# Single changes to a nanobody designed against a PadR family regulator

The target was a PadR family transcriptional regulator from Candidatus Bathyarchaeota archaeon.

Target sequence: MSENTHSELRRRFVRSFLDLIVLRMLLDEPLWGYRIMSRMMEAYGIKVGPPVIYPLLESLESEGLLECNEIYEGKRKRKVYNTTPLGVEKIKQFADVLGEFSGSV

Starting nanobody (VHH), numbered sequentially like the target: QVKLEESGGGLVQAGRSLRLSCAASEHTDSFQAMGWFRQAPGKERESVAVISIKTGGTSYADSVKGRFTISRDNAKKTLYLQMNSLKPEDTAVYYCAALPRDGFLSFSWGQGTQVTVSS

Computed backbone of the complex, before any changes:
């Protein structure tokens, strides 16, 4: 498999499971929207903008998979997200599904 | 690979406390996250508590919030779950889990320790 094909498949994988990738990222440490976007570029070479990220974070929070806390840096208020135990359950379920496919391939 | 071994389970009366330990084959700072799961008879395994290693931040399932505390001791390579005000509903096999720094979604699991809460 060429490096171009491998990179394309990797990016496609990440984009297809963006919710799970974000849950995994926010298990490592709490982050706010801008940091999540920069970490996506840094880790995966994927540009994800505010129109994609913020609705995703809202959806995951509404499902109880993320929790949101407000912190202050000086006078500025930031929404910081972290993955909940329910979010960890979803990550574990995803890992199980991937394991089924890896064994089938 | 990472080895995890739980201990500290047993039979306790409702309202009492129990502390679970999970011995890891590596220092806990080598992981990205660690957590406790539990599985009651006839039910699916559920996540109970999680700790982010980098920040020390914790999060809990609603059913245990305020009663259970996850913590770790890096030098002793040990993860803990302090379980206070135990209820019969907490009866389950408790599993320690760790997410390695190099693993994307490859959780490591212990064999589990039985906790039984009698009324």
């Amino acid at each position: 498999m060429s490096e171009n094909t491998h990179s394309e498949l990797r990016r496609r994988f990440v984009r297809s499971f963006l919710d799970l990738i974000v849950l995994r990222m926010l298990l490592d440490e709490p982050l706010w929207g801008y940091r999540i976007m920069s970490r996506m570029m840094e880790a995966y070479g994927i540009k994800v903008g505010p129109p994609v990220i913020y609705p995703l974070l809202e959806s995951l929070e509404s499902e109880g998979l993320l929790e949101c806390n407000e912190i202050y840096e000086g006078k500025r208020k930031r929404k910081v997200y972290n993955t909940t135990p329910l979010g960890v359950e979803k990550i574990k379920q995803f890992a199980d599904v991937l394991g089924e496919f890896s064994g089938s391939v | 690979q990472v080895k995890l071994e739980e201990s500290g389970g047993g039979l306790v009366q409702a309202g009492r406390s129990l502390r679970l330990s999970c011995a890891a084959s590596e220092h806990t700072d080598s992981f990205q996250a660690m957590g406790w799961f539990r599985q009651a008879p006839g039910k699916e395994r559920e996540s109970v508590a999680v700790i982010s290693i980098k920040t020390g931040g914790t999060s809990y399932a609603d059913s245990v919030k305020g009663r259970f505390t996850i913590s770790r001791d890096n030098a002793k390579k040990t993860l803990y779950l302090q379980m206070n005000s135990l209820k019969p509903e907490d009866t389950a096999v408790y599993y320690c889990a760790a997410l390695p720094r190099d693993g994307f979604l490859s959780f490591s699991w212990g064999q589990g320790t039985q906790v039984t809460v009698s009324s």

All structures and binding outcomes below were predicted by a computational model, and none was measured.

## V50->L

Adding V50->L to the binder was predicted to weaken binding. This CDR2 change lengthened a hydrophobic side chain by one carbon. Neither the starting design nor the variant could be placed reliably on the target, so contacts offered no explanation. The starting design remained the reference.

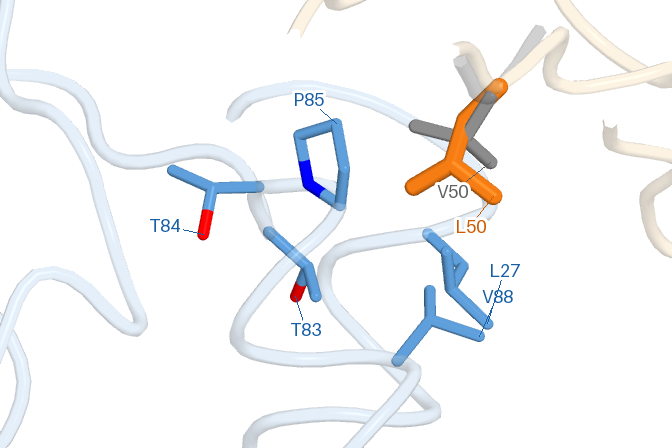
Binder change V50->L near target L27, T83, T84, P85 and V88, with the old side chain in gray, the new one in orange and target residues in blue. The close-ups each come from a single predicted structure, whose polar contacts are dashed; some don't hold up in repeat predictions, and the text doesn't count them.

## L99->Y

Following L99->Y, the target was expected to be bound less well than by the reference. Tyrosine put a larger, rigid ring with a hydroxyl into CDR3. The binding geometry stayed uncertain, so the loss could not be traced to any interaction, and leucine was kept.

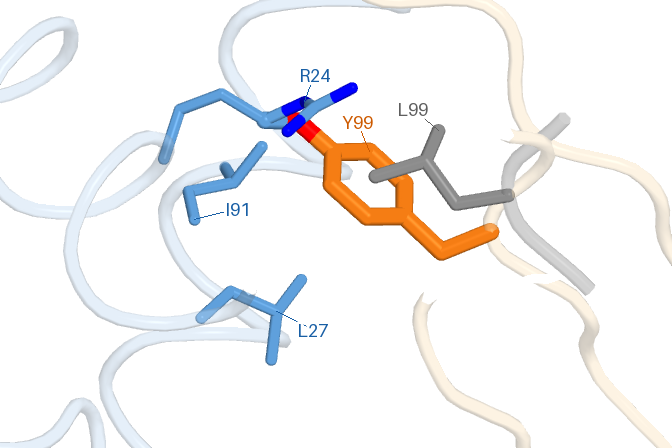
Binder change L99->Y with target R24, L27 and I91.

## S59->T

The S59->T variant bound the target more weakly in the model. Threonine preserved the hydroxyl at this CDR2 position and added a methyl branch. Again there was no dependable structure from which to read a cause, and the reference stood.

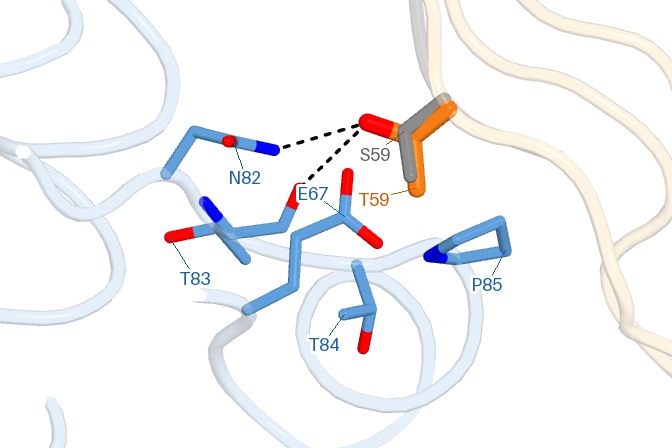
Binder change S59->T with target E67, N82, T83, T84 and P85.

## Q32->I

With Q32->I, the modelled complex seemed far more tightly bound. The binder now settled into a credible orientation, with I32 of CDR1 lying against target D28 at the end of a helix. Replacing a flexible amide with a compact, branched hydrocarbon may have given the loop a surface that was easier to bury, although the earlier uncertainty prevented a direct comparison. This variant became the reference.

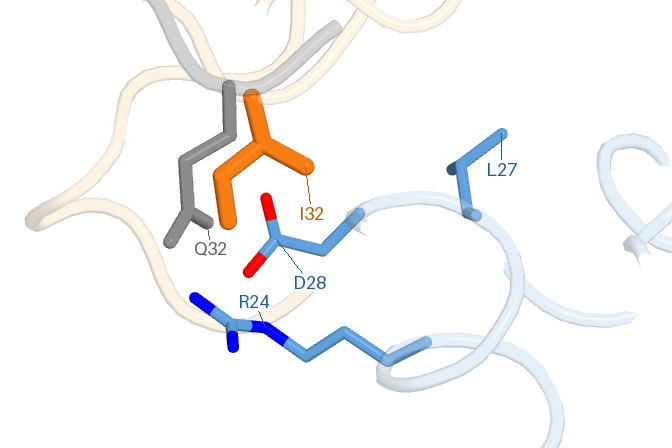
Binder change Q32->I with target R24, L27 and D28.

## G103->P

The complex with the G103->P variant was predicted to hold together more tightly than the reference. G103, in CDR3, had made no consistent contact, whereas proline rested against target R24. Proline also restricts the backbone, so it may have steadied the loop while supplying a nonpolar surface.

The rest of the interface shifted as well. Binder F37, V50 and L99 gained contacts with target K92, L27 and V88, respectively. Binder S52 lost a hydrogen bond to the backbone of target L27, and binder K54 lost its salt bridge with D28 and its packing against E29. The reference now carried Q32->I + G103->P.

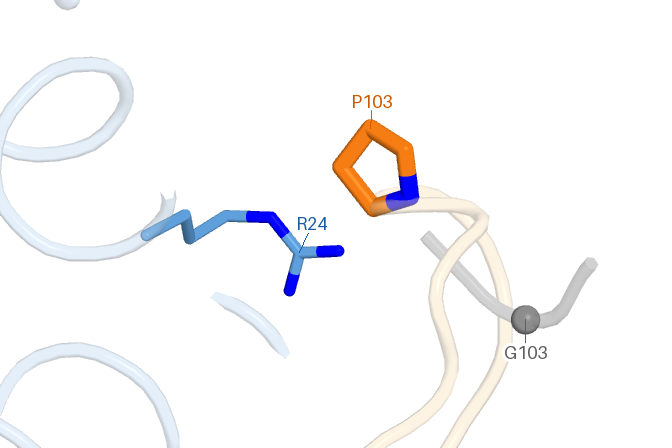
Binder change G103->P with target R24, the old binder superimposed on the new pose.

## R101->K

Adding R101->K to the binder made about no difference to predicted binding. In the reference, R101 of CDR3 formed a backbone hydrogen bond to target R24 and a salt bridge with target D28. Lysine retained the hydrogen bond and the positive charge but not the bridge. That particular ion pair therefore appeared dispensable, at least while the residue stayed basic. The change was not carried forward.

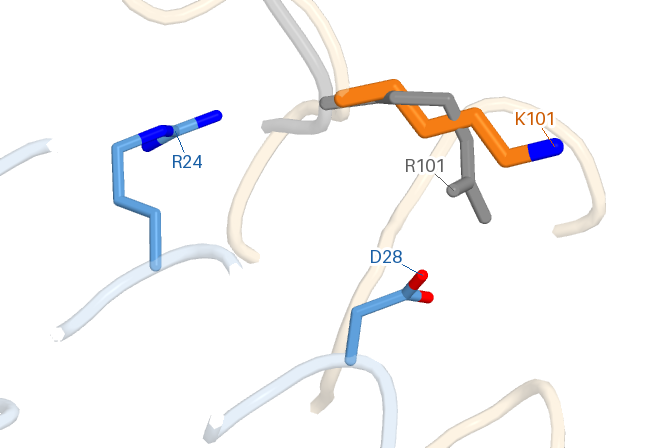
Binder change R101->K with target R24 and D28.

## T55->Q

Following T55->Q, computed binding to the target was weaker than for the reference. T55 of CDR2 lay against E29 in a target loop. The longer glutamine reached both E29 and P30, and binder S52 regained its hydrogen bond to the backbone of target L27. These added contacts did not account for the decline, though ordering a more flexible side chain may have carried a cost. Threonine was retained.

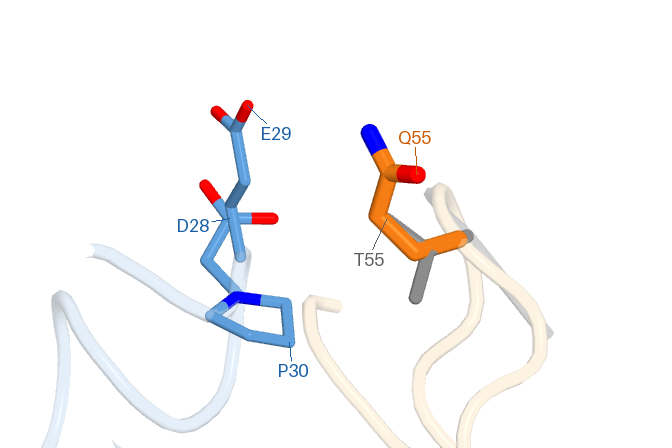
Binder change T55->Q with target D28, E29 and P30.

## P100->D

The P100->D variant was predicted to bind the target much more weakly. P100 of CDR3 had made a backbone hydrogen bond to target R24, and with aspartate the model no longer found a reliable arrangement of the complex. A backbone bond depends on the shape of the loop, so the proline ring may have been holding it in position. An unfavorable effect of the new negative charge could not be excluded. The variant was set aside.

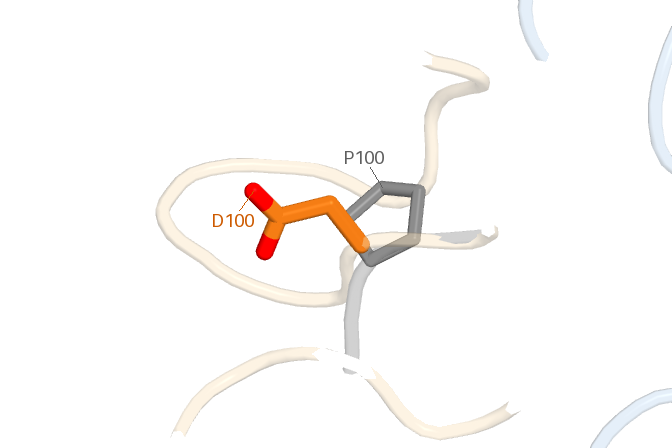
Binder change P100->D, with the variant superimposed on the earlier design's pose and no target residue close enough to be drawn.

## I32->Y

With I32->Y, the predicted complex seemed more loosely bound. In the current reference, I32 sat against target R24, L27 and D28. Tyrosine touched the same residues and added a hydrogen bond to the R24 backbone, but binder R101 lost its salt bridge with D28. Binder F107 also gained a contact with target V88 as L99 lost one.

Since R101->K had shed the same bridge without penalty, that loss was an unlikely explanation on its own. More plausibly, the bulky ring disturbed a fit that suited isoleucine, which was kept.

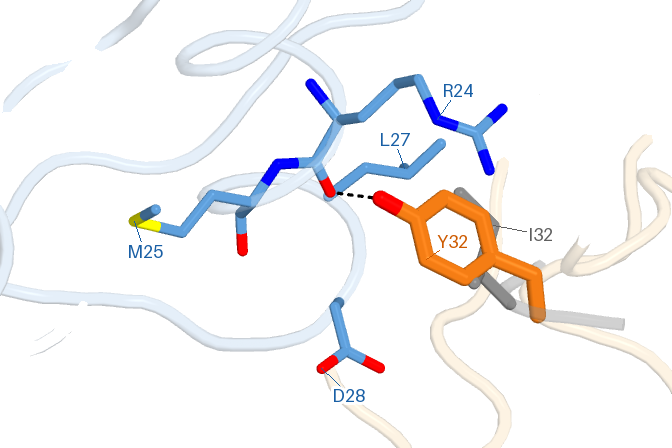
Binder change I32->Y with target R24, M25, L27 and D28.

## L99->S

The complex with the L99->S variant was computed to be about as tight as the reference. Leucine had leaned on target V88, while the small serine only grazed R24, L27 and I91. Binder F107 picked up contact with V88, and binder K54 with target E29, whereas binder F37 and V50 parted from target K92 and L27. The interface seemed able to rearrange around a smaller residue. With no gain predicted, the reference was unchanged.

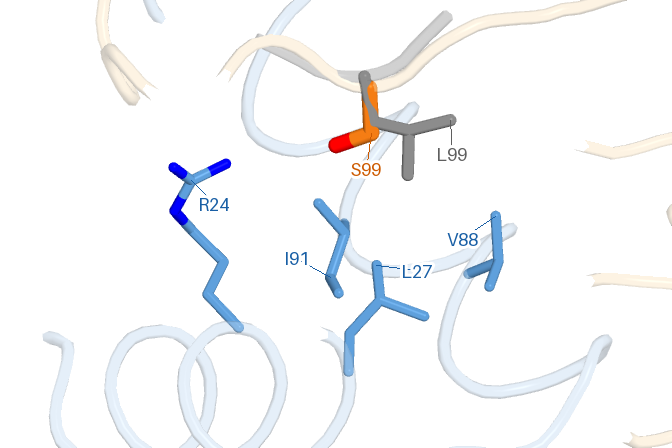
Binder change L99->S with target R24, L27, V88 and I91.

## L99->R

Adding L99->R to the binder was expected to weaken binding greatly. Where leucine had met target V88, arginine left the complex without a trustworthy orientation. A long, positively charged side chain was probably hard to accommodate among hydrophobic target residues L27, V88 and I91, with the positive R24 also nearby. The change was rejected.

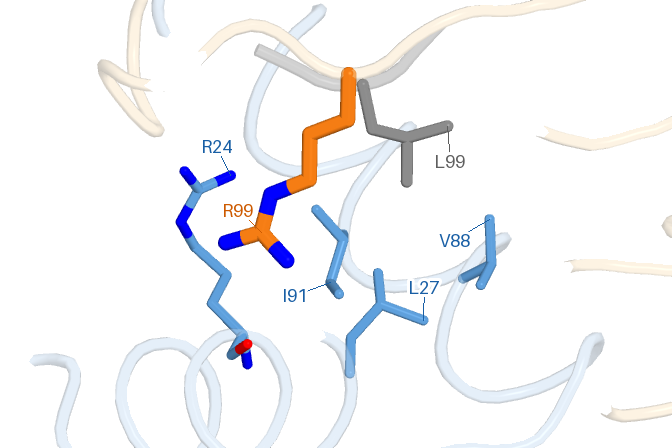
Binder change L99->R with target R24, L27, V88 and I91, the variant superimposed on the earlier design's pose.

## L99->N

Following L99->N, the target was bound far less well in the model than by the reference. Leucine's contact with target V88 again gave way to an uncertain binding geometry. Polarity alone could not be blamed, because serine had been tolerated. Asparagine, however, is closer to leucine in size and may have pushed its amide into nonpolar surroundings that the shorter serine hardly reached. Leucine stayed in the reference.

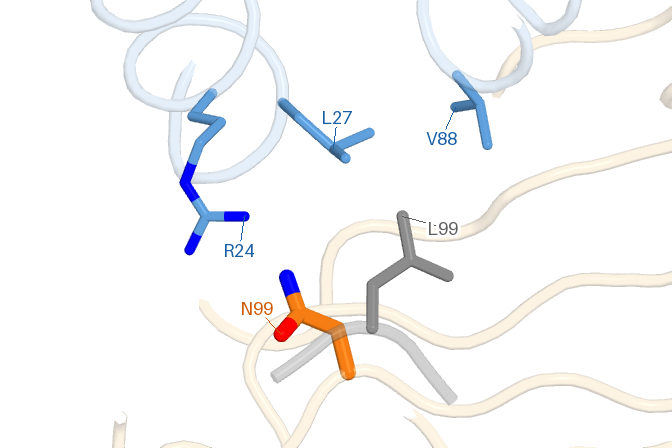
Binder change L99->N with target R24, L27 and V88, the variant superimposed on the earlier design's pose.

## F104->Y

The F104->Y variant was predicted to bind much more weakly. F104 of CDR3 had nestled against target F13 and L98, both hydrophobic helix residues. Tyrosine kept F13 but lost L98, and target V88 exchanged its contact with binder L99 for one with F107. The two side chains differ only by a hydroxyl, suggesting that the site lacked room or a suitable partner for a polar group at the ring tip. Phenylalanine was retained.

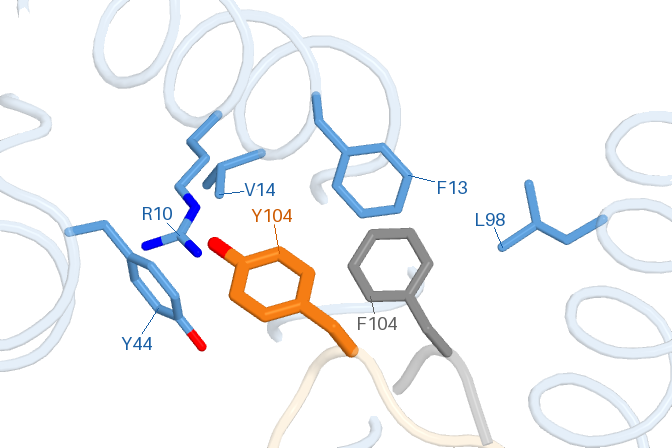
Binder change F104->Y with target R10, F13, V14, Y44 and L98.

## T55->P

With T55->P, the modelled complex seemed far more loosely bound. Unlike threonine, which touched target E29, proline made no lasting contact. Binder S52 lost its hydrogen bond to the backbone of target D28, and binder F107 left target A95, although binder K54 regained a salt bridge with D28. Proline lacks a backbone NH and may have distorted the CDR2 turn, in contrast to its favorable effect at position 103. The reference was kept.

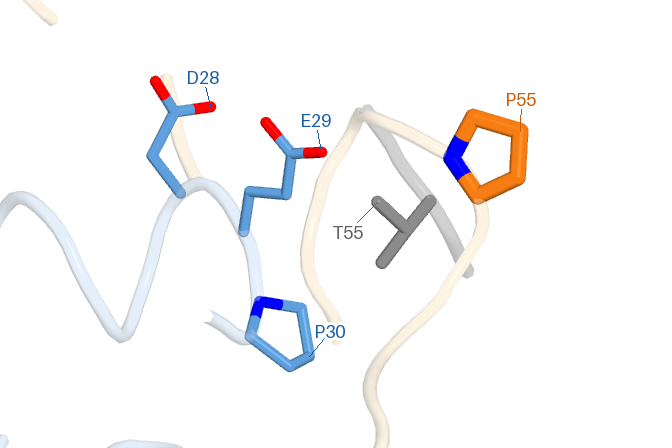
Binder change T55->P with target D28, E29 and P30.

## S59->F

The complex with the S59->F variant was predicted to be much less tight than the reference. S59 had formed a hydrogen bond to E67 on a target strand. Phenylalanine could not make this bond and lay against target P85 instead.

Binder V50 lost its hold on target L27 and P85, binder L99 moved from target V88 to R24 and I91, and framework residue R45 met target K92. The ring apparently both removed a useful polar link and displaced neighboring packing, and the change was dropped.

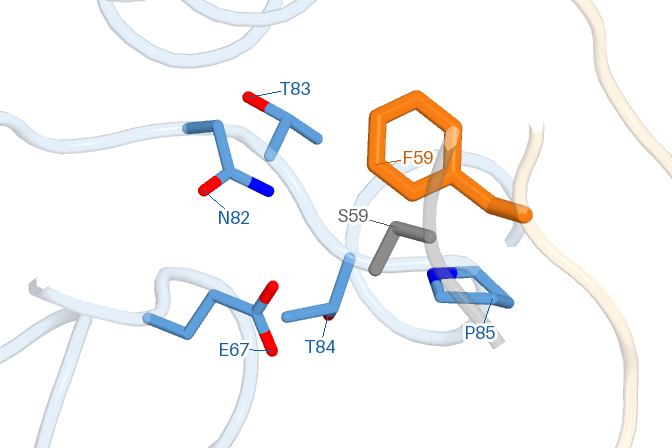
Binder change S59->F with target E67, N82, T83, T84 and P85.

## S59->P

Adding S59->P to the binder also weakened predicted binding greatly. Proline likewise traded the hydrogen bond to target E67 for contact with P85. Binder V50 lost target L27, and binder L99 shifted from target V88 to R24. New contacts from binder S52 to the target L27 backbone and from K54 to target E29 did not compensate.

Loss of the hydroxyl was common to phenylalanine and proline. Threonine had kept it and still fared worse, albeit in the uncertain starting design, so serine's small size may also have mattered. The reference stood.

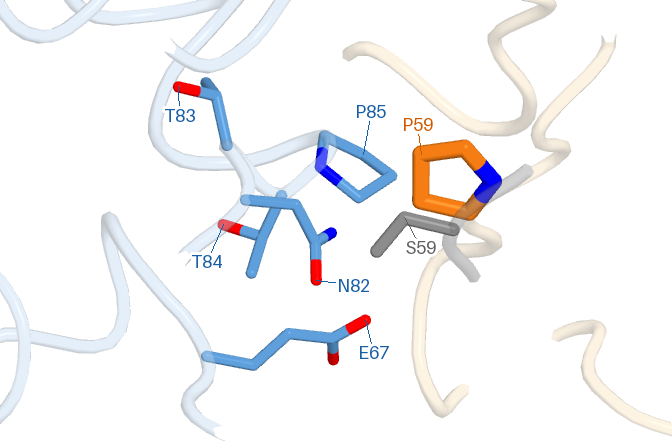
Binder change S59->P with target E67, N82, T83, T84 and P85.

## Final design

The best design overall was Q32->I + G103->P. It was predicted to bind far better than the starting nanobody, with a confidently modelled interface.

Final sequence: QVKLEESGGGLVQAGRSLRLSCAASEHTDSFIAMGWFRQAPGKERESVAVISIKTGGTSYADSVKGRFTISRDNAKKTLYLQMNSLKPEDTAVYYCAALPRDPFLSFSWGQGTQVTVSS

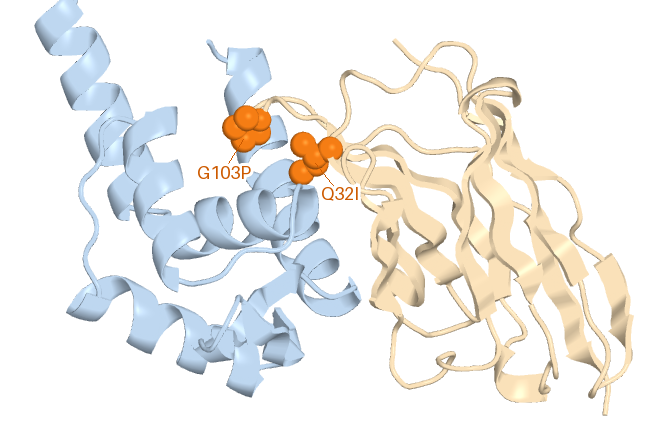
The whole final complex, with the target in pale blue, the binder in pale orange and the side chains that differ from the start as orange spheres.

## What the predictions favored

At the target helix bearing R24, L27 and D28, the predictions favored compact nonpolar side chains and a constrained CDR3. Binder position 32 did best with isoleucine, and positions 100 and 103 with proline. Arginine and lysine served about equally at 101.

Target F13 and L98 favored phenylalanine over tyrosine at binder position 104. Position 99, beside target V88, accepted leucine or serine, and V50 spanned target L27, P85 and V88. Binder F37, F107 and W109 covered the helical face around target K92, though their contribution was not tested.

In CDR2, small hydroxyl-bearing residues were preferred: serine at 59 for target E67, and threonine at 55 beside target E29. Binder K65 and K54 formed salt bridges with these same acids, respectively.

The predictions argued most strongly against arginine or asparagine at binder position 99, aspartate at 100, tyrosine at 104, proline at 55, and phenylalanine or proline at 59. Larger side chains at 32 and 55 added contacts yet lowered predicted binding, suggesting that fit mattered more on this surface than reach.